# Nanobody variants against a fungal-type protein kinase domain-containing protein

A tryptophan on a β-strand offers its broad aromatic face at the site considered here, a surface that also carries a tyrosine and several acidic side chains. The target is a fungal-type protein kinase domain-containing protein from Mycenaceae, possibly just one domain of it.

Target sequence: MTLPPHFATLDLSGRFILNHTLSDCYEDILQEQGLDDSKLRCAVTGGVLSLNHYEDENGSQRIWVQQDLAGCSRIADDHRILDWHDRARNDALFGAVVEKMRRIKTPSLQPPFLRTGWTPDTLKYGVLQYHVSTDSDATRNHRRRKWTVVETWGIETAEGERRFARHIRLTGPGGLEMERHLVYDYIGAI

Starting nanobody (VHH): EVQVVESGGGLVQPGGSLRLSCAASGFTSGTRISAMGWYRQAPGNQHERVAIINSLGITSYPDSVKGRFTISRDNAKNTGYLQMNSLKSEDTAVYYCAALIKGRSRRLYWGQGTQVTVSS

The predicted pose of the binder on its target:
């Protein structure tokens, strides 16, 4: 199913499923984020991603993210506010994390992986940038793997069609850097 | 004009139950409610989300009410419900329904609130 004609980063609401042919294999990023085999199967089985992107009563942009973890019959959800303020939470897969999200124009982004490949409308309105890292202090587990993930969300053209995409960059100890490109098929409105 | 109206609040003893209703109306043709939620505010506190449900029936609750509160919706009637069981004094608050509706943009529409008081 193709994106609706006016679909843009101003309102990313919809239902999506990962296009495995157009996407990088990303299991190794999840392993570096500390997932064991059972949680890894939950995360990679290709459940529906549902987004509710909206303006709250105060004019702030928000996204309610709902990821079906079809391999373990769970829904992981997160309520993100596009105000670039740190918020701690316990994630269903990754445990204690600190996260923030914003809309940003791409020339400010580093490295180029996060800012390139987007459609003209995405460049005009900006990408959504998501930042999440381990909250090791909250768990008091000093042996937990430390990582940072930065994502940019936007629209790109893949095989002649406009598609929702995530550019995911993980960094960790010892200079670890990994970059993965995830492309989604639109499967309906929400 | 979109209107959101709560009902079902009142006084209840600890351990009791209440069911709140939220009726949304005033839609233009071709709009839909993509999510409905319940928020509460006690005096001196900020709003707390206590339940939300999307058009697919997926729900989310904070730990403070999980297992005690159940949100549901009747899409044919544009009505949402919050079943509140095992009520505690700390549940005392004004409860607000919110409906997430797409017009020109996606916005939350809020009711005026209904008082829930849990006291012996």
């Amino acid at each position: 199913m193709t994106l609706p004609p006016h679909f843009a980063t101003l309102d990313l609401s919809g239902r999506f499923i990962l296009n495995h042919t157009l996407s990088d294999c990303y299991e190794d990023i999840l392993q570096e984020q500390g997932l064991d085999d059972s949680k890894l199967r939950c995360a990679v089985t290709g459940g529906v991603l549902s987004l509710n992107h909206y303006e709250d009563e105060n004019g702030s942009q928000r996204i309610w993210v709902q990821q079906d973890l079809a391999g373990c019959s769970r829904i992981a959800d997160d309520h993100r506010i596009l105000d670039w303020h740190d918020r701690a939470r316990n994630d269903a897969l990754f445990g204690a994390v600190v996260e923030k999200m914003r809309r940003i124009k791409t020339p400010s982004l580093q490295p180029p992986f996060l800012r390139t490949g987007w459609t003209p409308d995405t460049l005009k309105y900006g990408v959504l940038q998501y930042h999440v890292s381990t909250d090791s202090d909250a768990t008091r587990n000093h042996r937990r793997r430390k990582w940072t993930v930065v994502e940019t969300w936007g629209i790109e053209t893949a095989e002649g069609e406009r598609r929702f995409a995530r550019h995911i960059r993980l960094t960790g100890p010892g200079g670890l850097e990994m970059e993965r490109h995830l492309v989604y098929d639109y499967i309906g409105a929400i | 004009e979109v209107q959101v109206v709560e009902s079902g609040g009142g006084l209840v003893q600890p351990g009791g139950s209440l069911r709140l209703s939220c009726a949304a109306s005033g839609f233009t043709s071709g709009t839909r409610i993509s999510a409905m939620g319940w928020y509460r505010q006690a005096p001196g506190n900020q709003h707390e989300r206590v339940a939300i449900i999307n058009s697919l029936g997926i729900t989310s609750y904070p730990d403070s009410v999980k297992g005690r509160f159940t949100i549901s919706r009747d899409n044919a009637k544009n009505t949402g419900y919050l079943q509140m069981n095992s009520l505690k004094s700390e549940d005392t608050a004004v409860y607000y329904c919110a409906a997430l509706i797409k017009g020109r943009s996606r916005r939350l529409y809020w009711g005026q609130g209904t008082q829930v008081t849990v006291s012996s």

Numbering is sequential along each chain and follows no antibody scheme. Structures and outcomes were computed rather than measured, with each mutation's effect inferred from how a structure prediction model rated the interface.

At the start, the nanobody's CDR2 loop covered the tryptophan, target Trp64, with Ile52, Asn54 and Ser60. Its CDR3 loop met target Tyr54 with Leu100, Arg106 and Leu108. Each variant was made from, and compared with, the best design so far, called the parent.

## 1. R106G

R106G underperformed the starting design in silico by a wide margin. In CDR3, Arg106 had formed a salt bridge with target Asp11, hydrogen-bonded to Ser13, lain against Tyr54 and paired its backbone with that of Glu55. With glycine, the model could not place the nanobody reliably. Losing the side chain and loosening the backbone probably both mattered, and arginine stayed.

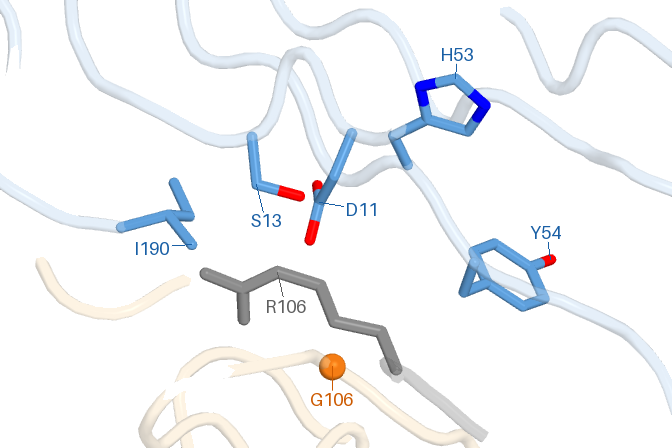
R106G near target Asp11, Ser13 and Tyr54, with the old side chain in gray, the new residue in orange and target residues in blue. Only one of the repeated predictions is pictured each time, with dashes for its possible hydrogen bonds; a bond that most other predictions lack is treated as absent in the text.

## 2. S105K

Predicted affinity rose with S105K, which became the parent. Ser105 in CDR3 had made no consistent contact, whereas lysine grazed target Glu55. Elsewhere, binder Asn54 came to rest against target Ile190, and binder Arg106 hydrogen-bonded to that residue's backbone. A positive charge plausibly suited the nearby glutamate, although the benefit may have been partly indirect.

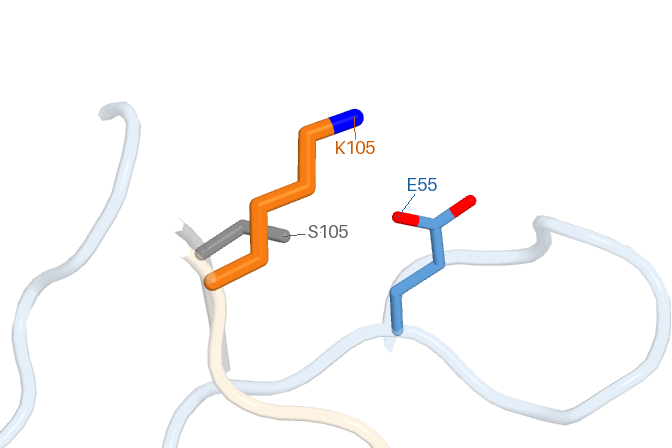
S105K shown with target Glu55.

## 3. S55K

The S55K variant was inferior by the score and was set aside. Ser55 in CDR2 had only brushed target Ile190. Lysine packed against it and hydrogen-bonded to the backbone of target Ala189, but CDR1 lost hydrogen bonds from Arg32 to the target's Ile190 backbone and from Ser34 to target Asn52. Those losses apparently outweighed the local gain.

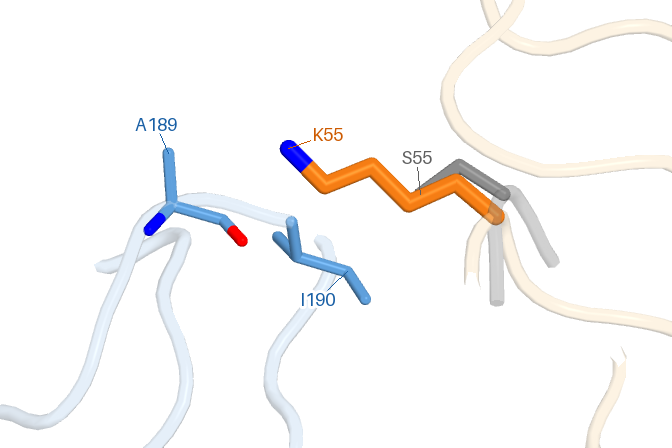
S55K beside target Ala189 and Ile190.

## 4. S60V

S60V made the nanobody less likely to bind, by the model. The hydroxyl of Ser60 in CDR2 had hydrogen-bonded to target Asp77, while valine merely rested against it. Framework Arg49 also lost its contact with target His79. A nonpolar group was probably a poor partner for the carboxylate, and serine was kept.

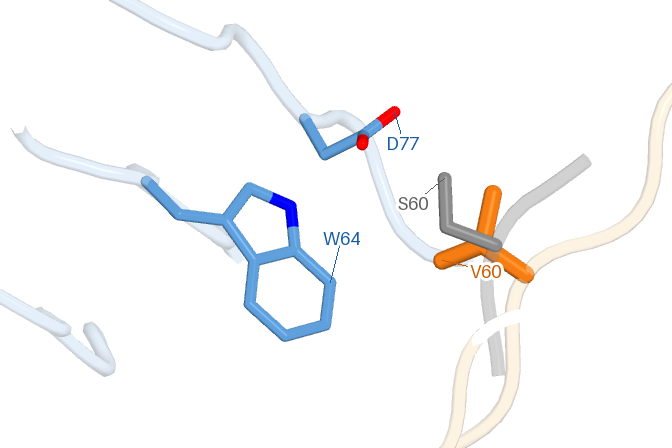
S60V with target Trp64 and Asp77.

## 5. A35L/S60T

With A35L/S60T, predicted affinity fell sharply. In the parent, Ala35 of CDR1 had skimmed target Trp64 and binder Ser60 had bonded to target Asp77, but the variant gave no dependable complex. Leucine may have crowded the tryptophan, or threonine's methyl group may have misdirected its hydroxyl. Neither mutation was tested alone, and both were dropped.

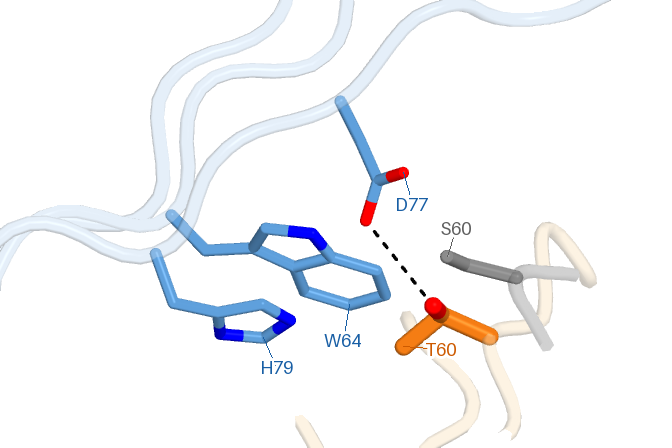
The S60T mutation with target Trp64, Asp77 and His79.

## 6. S34M/S55I

S34M/S55I was far inferior to the parent by the score. Binder Ser34 had hydrogen-bonded to target Asn52, and binder Ser55 had sat at the edge of target Ile190. With larger, nonpolar residues at both positions, the nanobody's placement became uncertain. The missing hydrogen bond or the added bulk could explain this, but the two mutations' effects could not be separated.

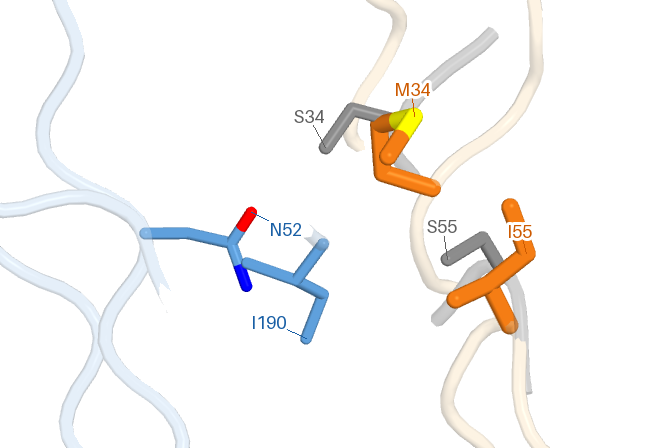
S34M/S55I alongside target Asn52 and Ile190.

## 7. K105N

K105N underperformed heavily in silico, so lysine remained. Binder Lys105 had made only glancing contact with target Glu55, yet asparagine left no well-defined binding mode. Loss of charge may have contributed, but neutral serine had supported a complex at the start, so the contacts did not explain the size of the drop.

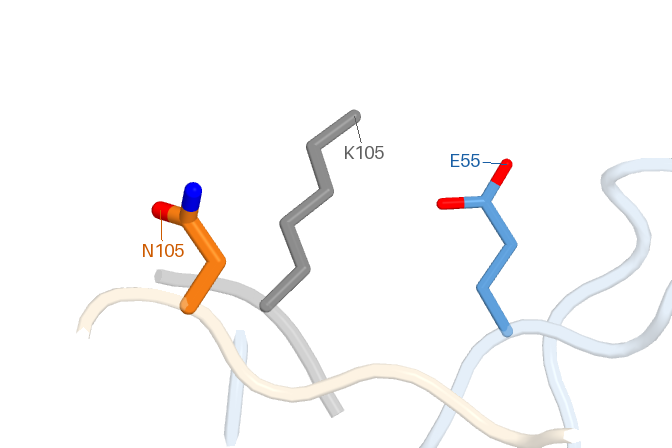
K105N laid onto the parent's pose, with target Glu55.

## 8. L100T

By the model, L100T was much less likely to bind. Leu100 in CDR3 had packed against target Asn52 and Tyr54, and with threonine no trustworthy arrangement emerged. A shorter side chain bearing a hydroxyl presumably made a poorer partner for the aromatic ring. The parent was unchanged.

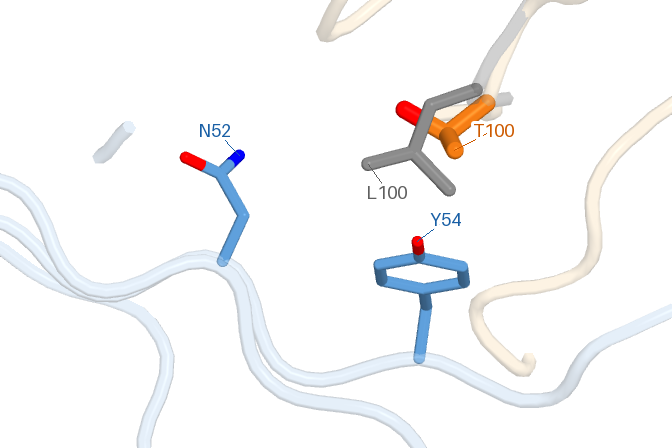
L100T superimposed on the parent's pose, with target Asn52 and Tyr54.

## 9. R107G

Predicted affinity fell steeply for R107G, which was discarded. Arg107 in CDR3 had only lightly touched target Glu55, but the glycine variant could not be positioned with confidence. So slight a contact explained little. Glycine may instead have loosened the backbone between binder Arg106 and Leu108, both of which engaged the target.

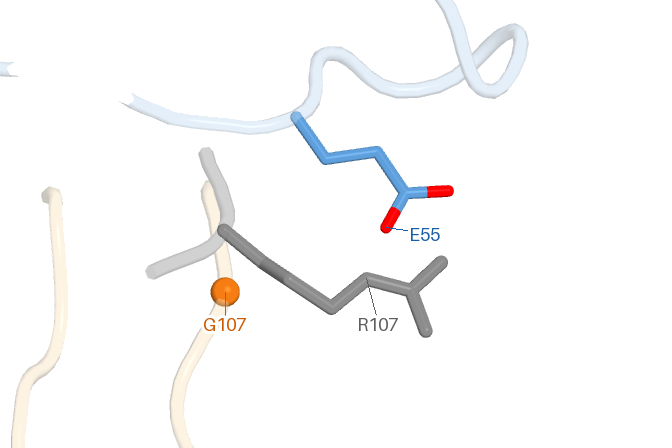
R107G overlaid on the parent's pose, with target Glu55.

## 10. T59I

T59I underperformed the parent in silico and was not kept. Thr59 in CDR2 had been in marginal contact with target Ile75, and the isoleucine variant had no reliable placement. The contacts offered no clear reason.

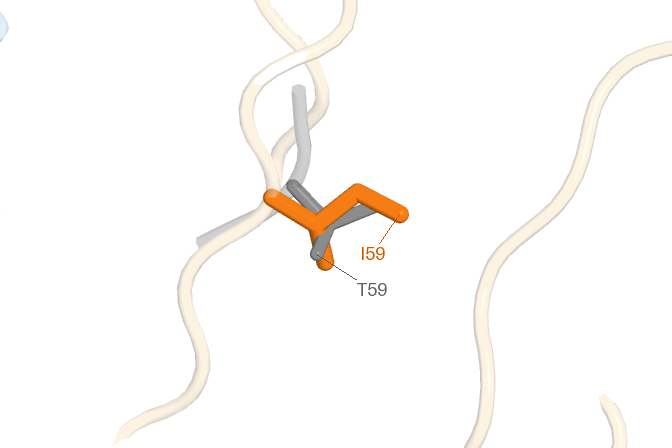
T59I laid onto the parent's pose, with no target residue near enough to draw.

## 11. S60A/R107S

The double mutation S60A/R107S proved greatly inferior by the score. Alanine removed the hydroxyl that had bonded to target Asp77, while serine removed a positive charge near target Glu55, and the model settled on no convincing complex. Either loss could have been responsible, and neither mutation was carried forward.

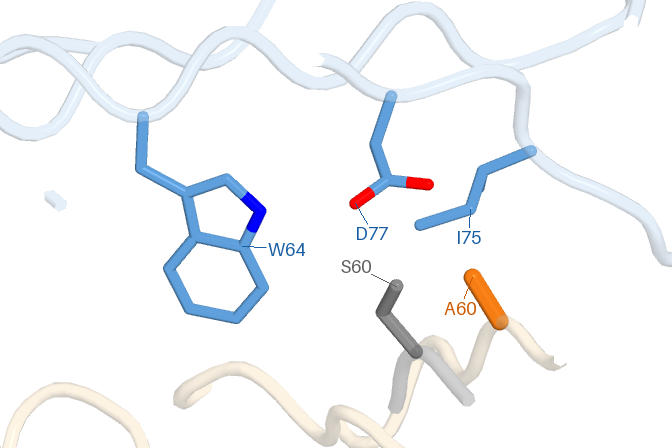
The S60A mutation with target Trp64, Ile75 and Asp77.

## 12. L100V

L100V outperformed the parent in silico and was carried forward alongside S105K. Valine kept leucine's packing against target Tyr54 but gave up the contact with Asn52. Binder Ser34 gained a backbone hydrogen bond to that asparagine, and binder Leu108 reached target Asp56. A shorter side chain may have let these neighbours settle closer. Since threonine has nearly valine's shape, its poor result here probably reflected polarity more than size.

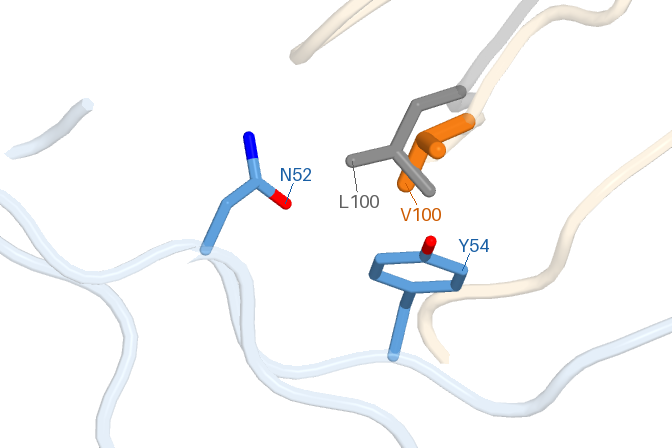
L100V next to target Asn52 and Tyr54.

## 13. I58M/G103L

Predicted affinity rose markedly with I58M/G103L, making this variant the parent. In CDR2, Ile58 had contacted target Ile75, and the longer, more flexible methionine reached Gln66 as well. Position 103 in CDR3 made no lasting target contact as either glycine or leucine. Binder Arg32 and Ser34 gained packing against target Ile190, and binder Lys102 recovered a salt bridge with target Asp11 seen at the start. Methionine's reach may have helped, as might a stiffer CDR3, but no variant isolated either mutation.

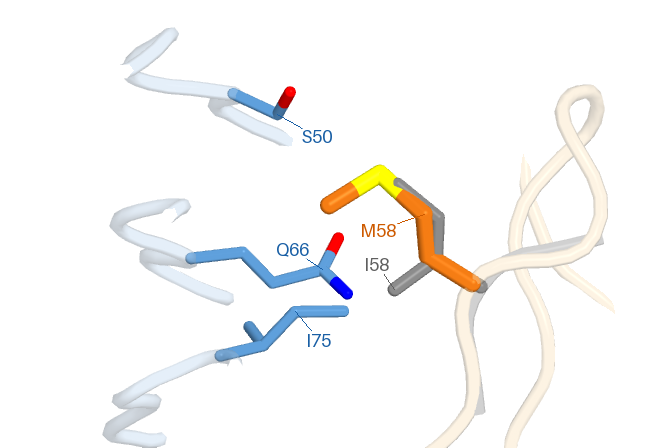
The I58M mutation with target Ser50, Gln66 and Ile75.

## 14. R32W

R32W left the nanobody far less likely to bind, by the model, and was dropped. Arg32 in CDR1 had lain against target Ile190, whereas tryptophan only grazed Ala189 and Ile190. Binder Ser34 lost its backbone hydrogen bond to target Asn52, and target Asp11 lost its salt bridge with binder Lys102 and its packing with binder Arg106. New contacts from binder Met58 to target Asp68 and from binder Arg107 to target Glu55 did not compensate. The rigid ring seemingly fitted poorly and disturbed the wider interface.

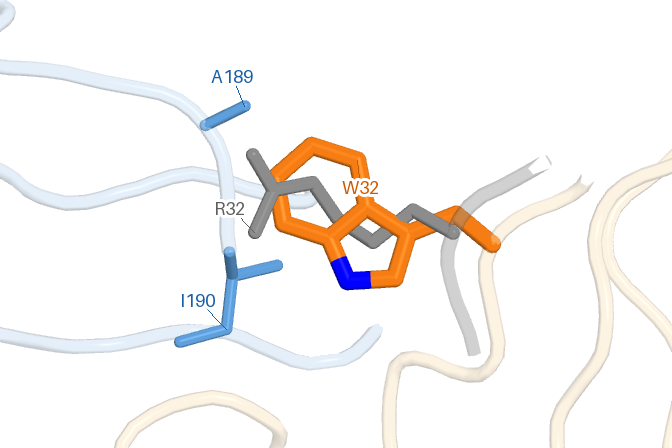
R32W beside target Ala189 and Ile190.

## 15. R106H/L108K

R106H/L108K strongly underperformed in silico, and the parent stood. Binder His106 retained contacts with target Ser13, Tyr54 and Glu55, but a hydrogen bond replaced the salt bridge to Asp11. Binder Lys108, like leucine, packed against target Tyr54 and paired with the Glu55 backbone. The nanobody shifted, and its Lys102 also lost the salt bridge to target Asp11. Weaker charge pairing, or a charge beside the tyrosine, could each have contributed.

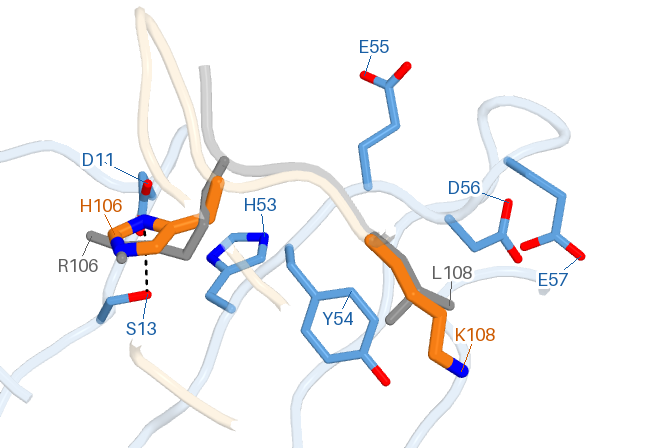
R106H/L108K with target residues including Asp11, Ser13, Tyr54 and Glu55.

## The best design and what the target wants

The best design was variant 13, which carried I58M/L100V/G103L/S105K. It was far superior to the start by the score, and its interface was predicted with confidence.

Final sequence: EVQVVESGGGLVQPGGSLRLSCAASGFTSGTRISAMGWYRQAPGNQHERVAIINSLGMTSYPDSVKGRFTISRDNAKNTGYLQMNSLKSEDTAVYYCAAVIKLRKRRLYWGQGTQVTVSS

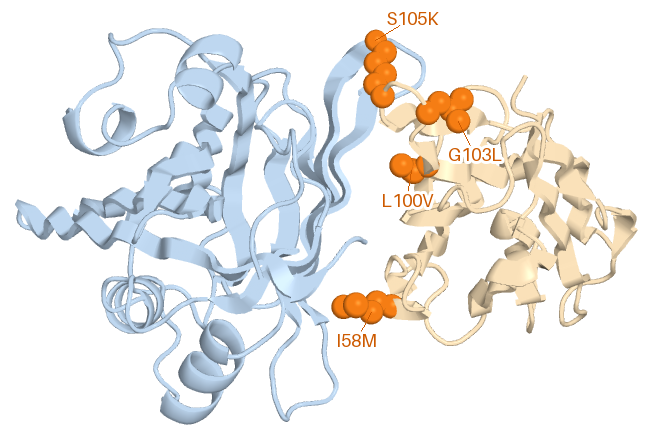
The final complex, with the target in pale blue, the nanobody in pale orange and side chains that differ from the start as orange spheres.

In CDR3, the predictions favored positive side chains facing the target's acids: Arg106 and Lys102 at target Asp11, and Lys105, which formed a salt bridge with target Glu55 in the final complex. Target Tyr54 was best served by nonpolar partners, with a compact valine at binder position 100 alongside Leu108.

Around target Trp64, the favored design packed binder Ala35, Ile52 and Asn54 against the ring and extended Met58 to target Gln66 and Ile75. It kept small hydrogen-bonding residues at binder Ser60 and Ser34, facing target Asp77 and Asn52 respectively.

The predictions disfavored glycine at binder positions 106 and 107, asparagine at 105, a polar threonine at 100, and nonpolar replacements at 59 and 60. They also argued against tryptophan at binder position 32 or lysine at 55, near the end of the target chain, where new contacts came at the cost of existing ones.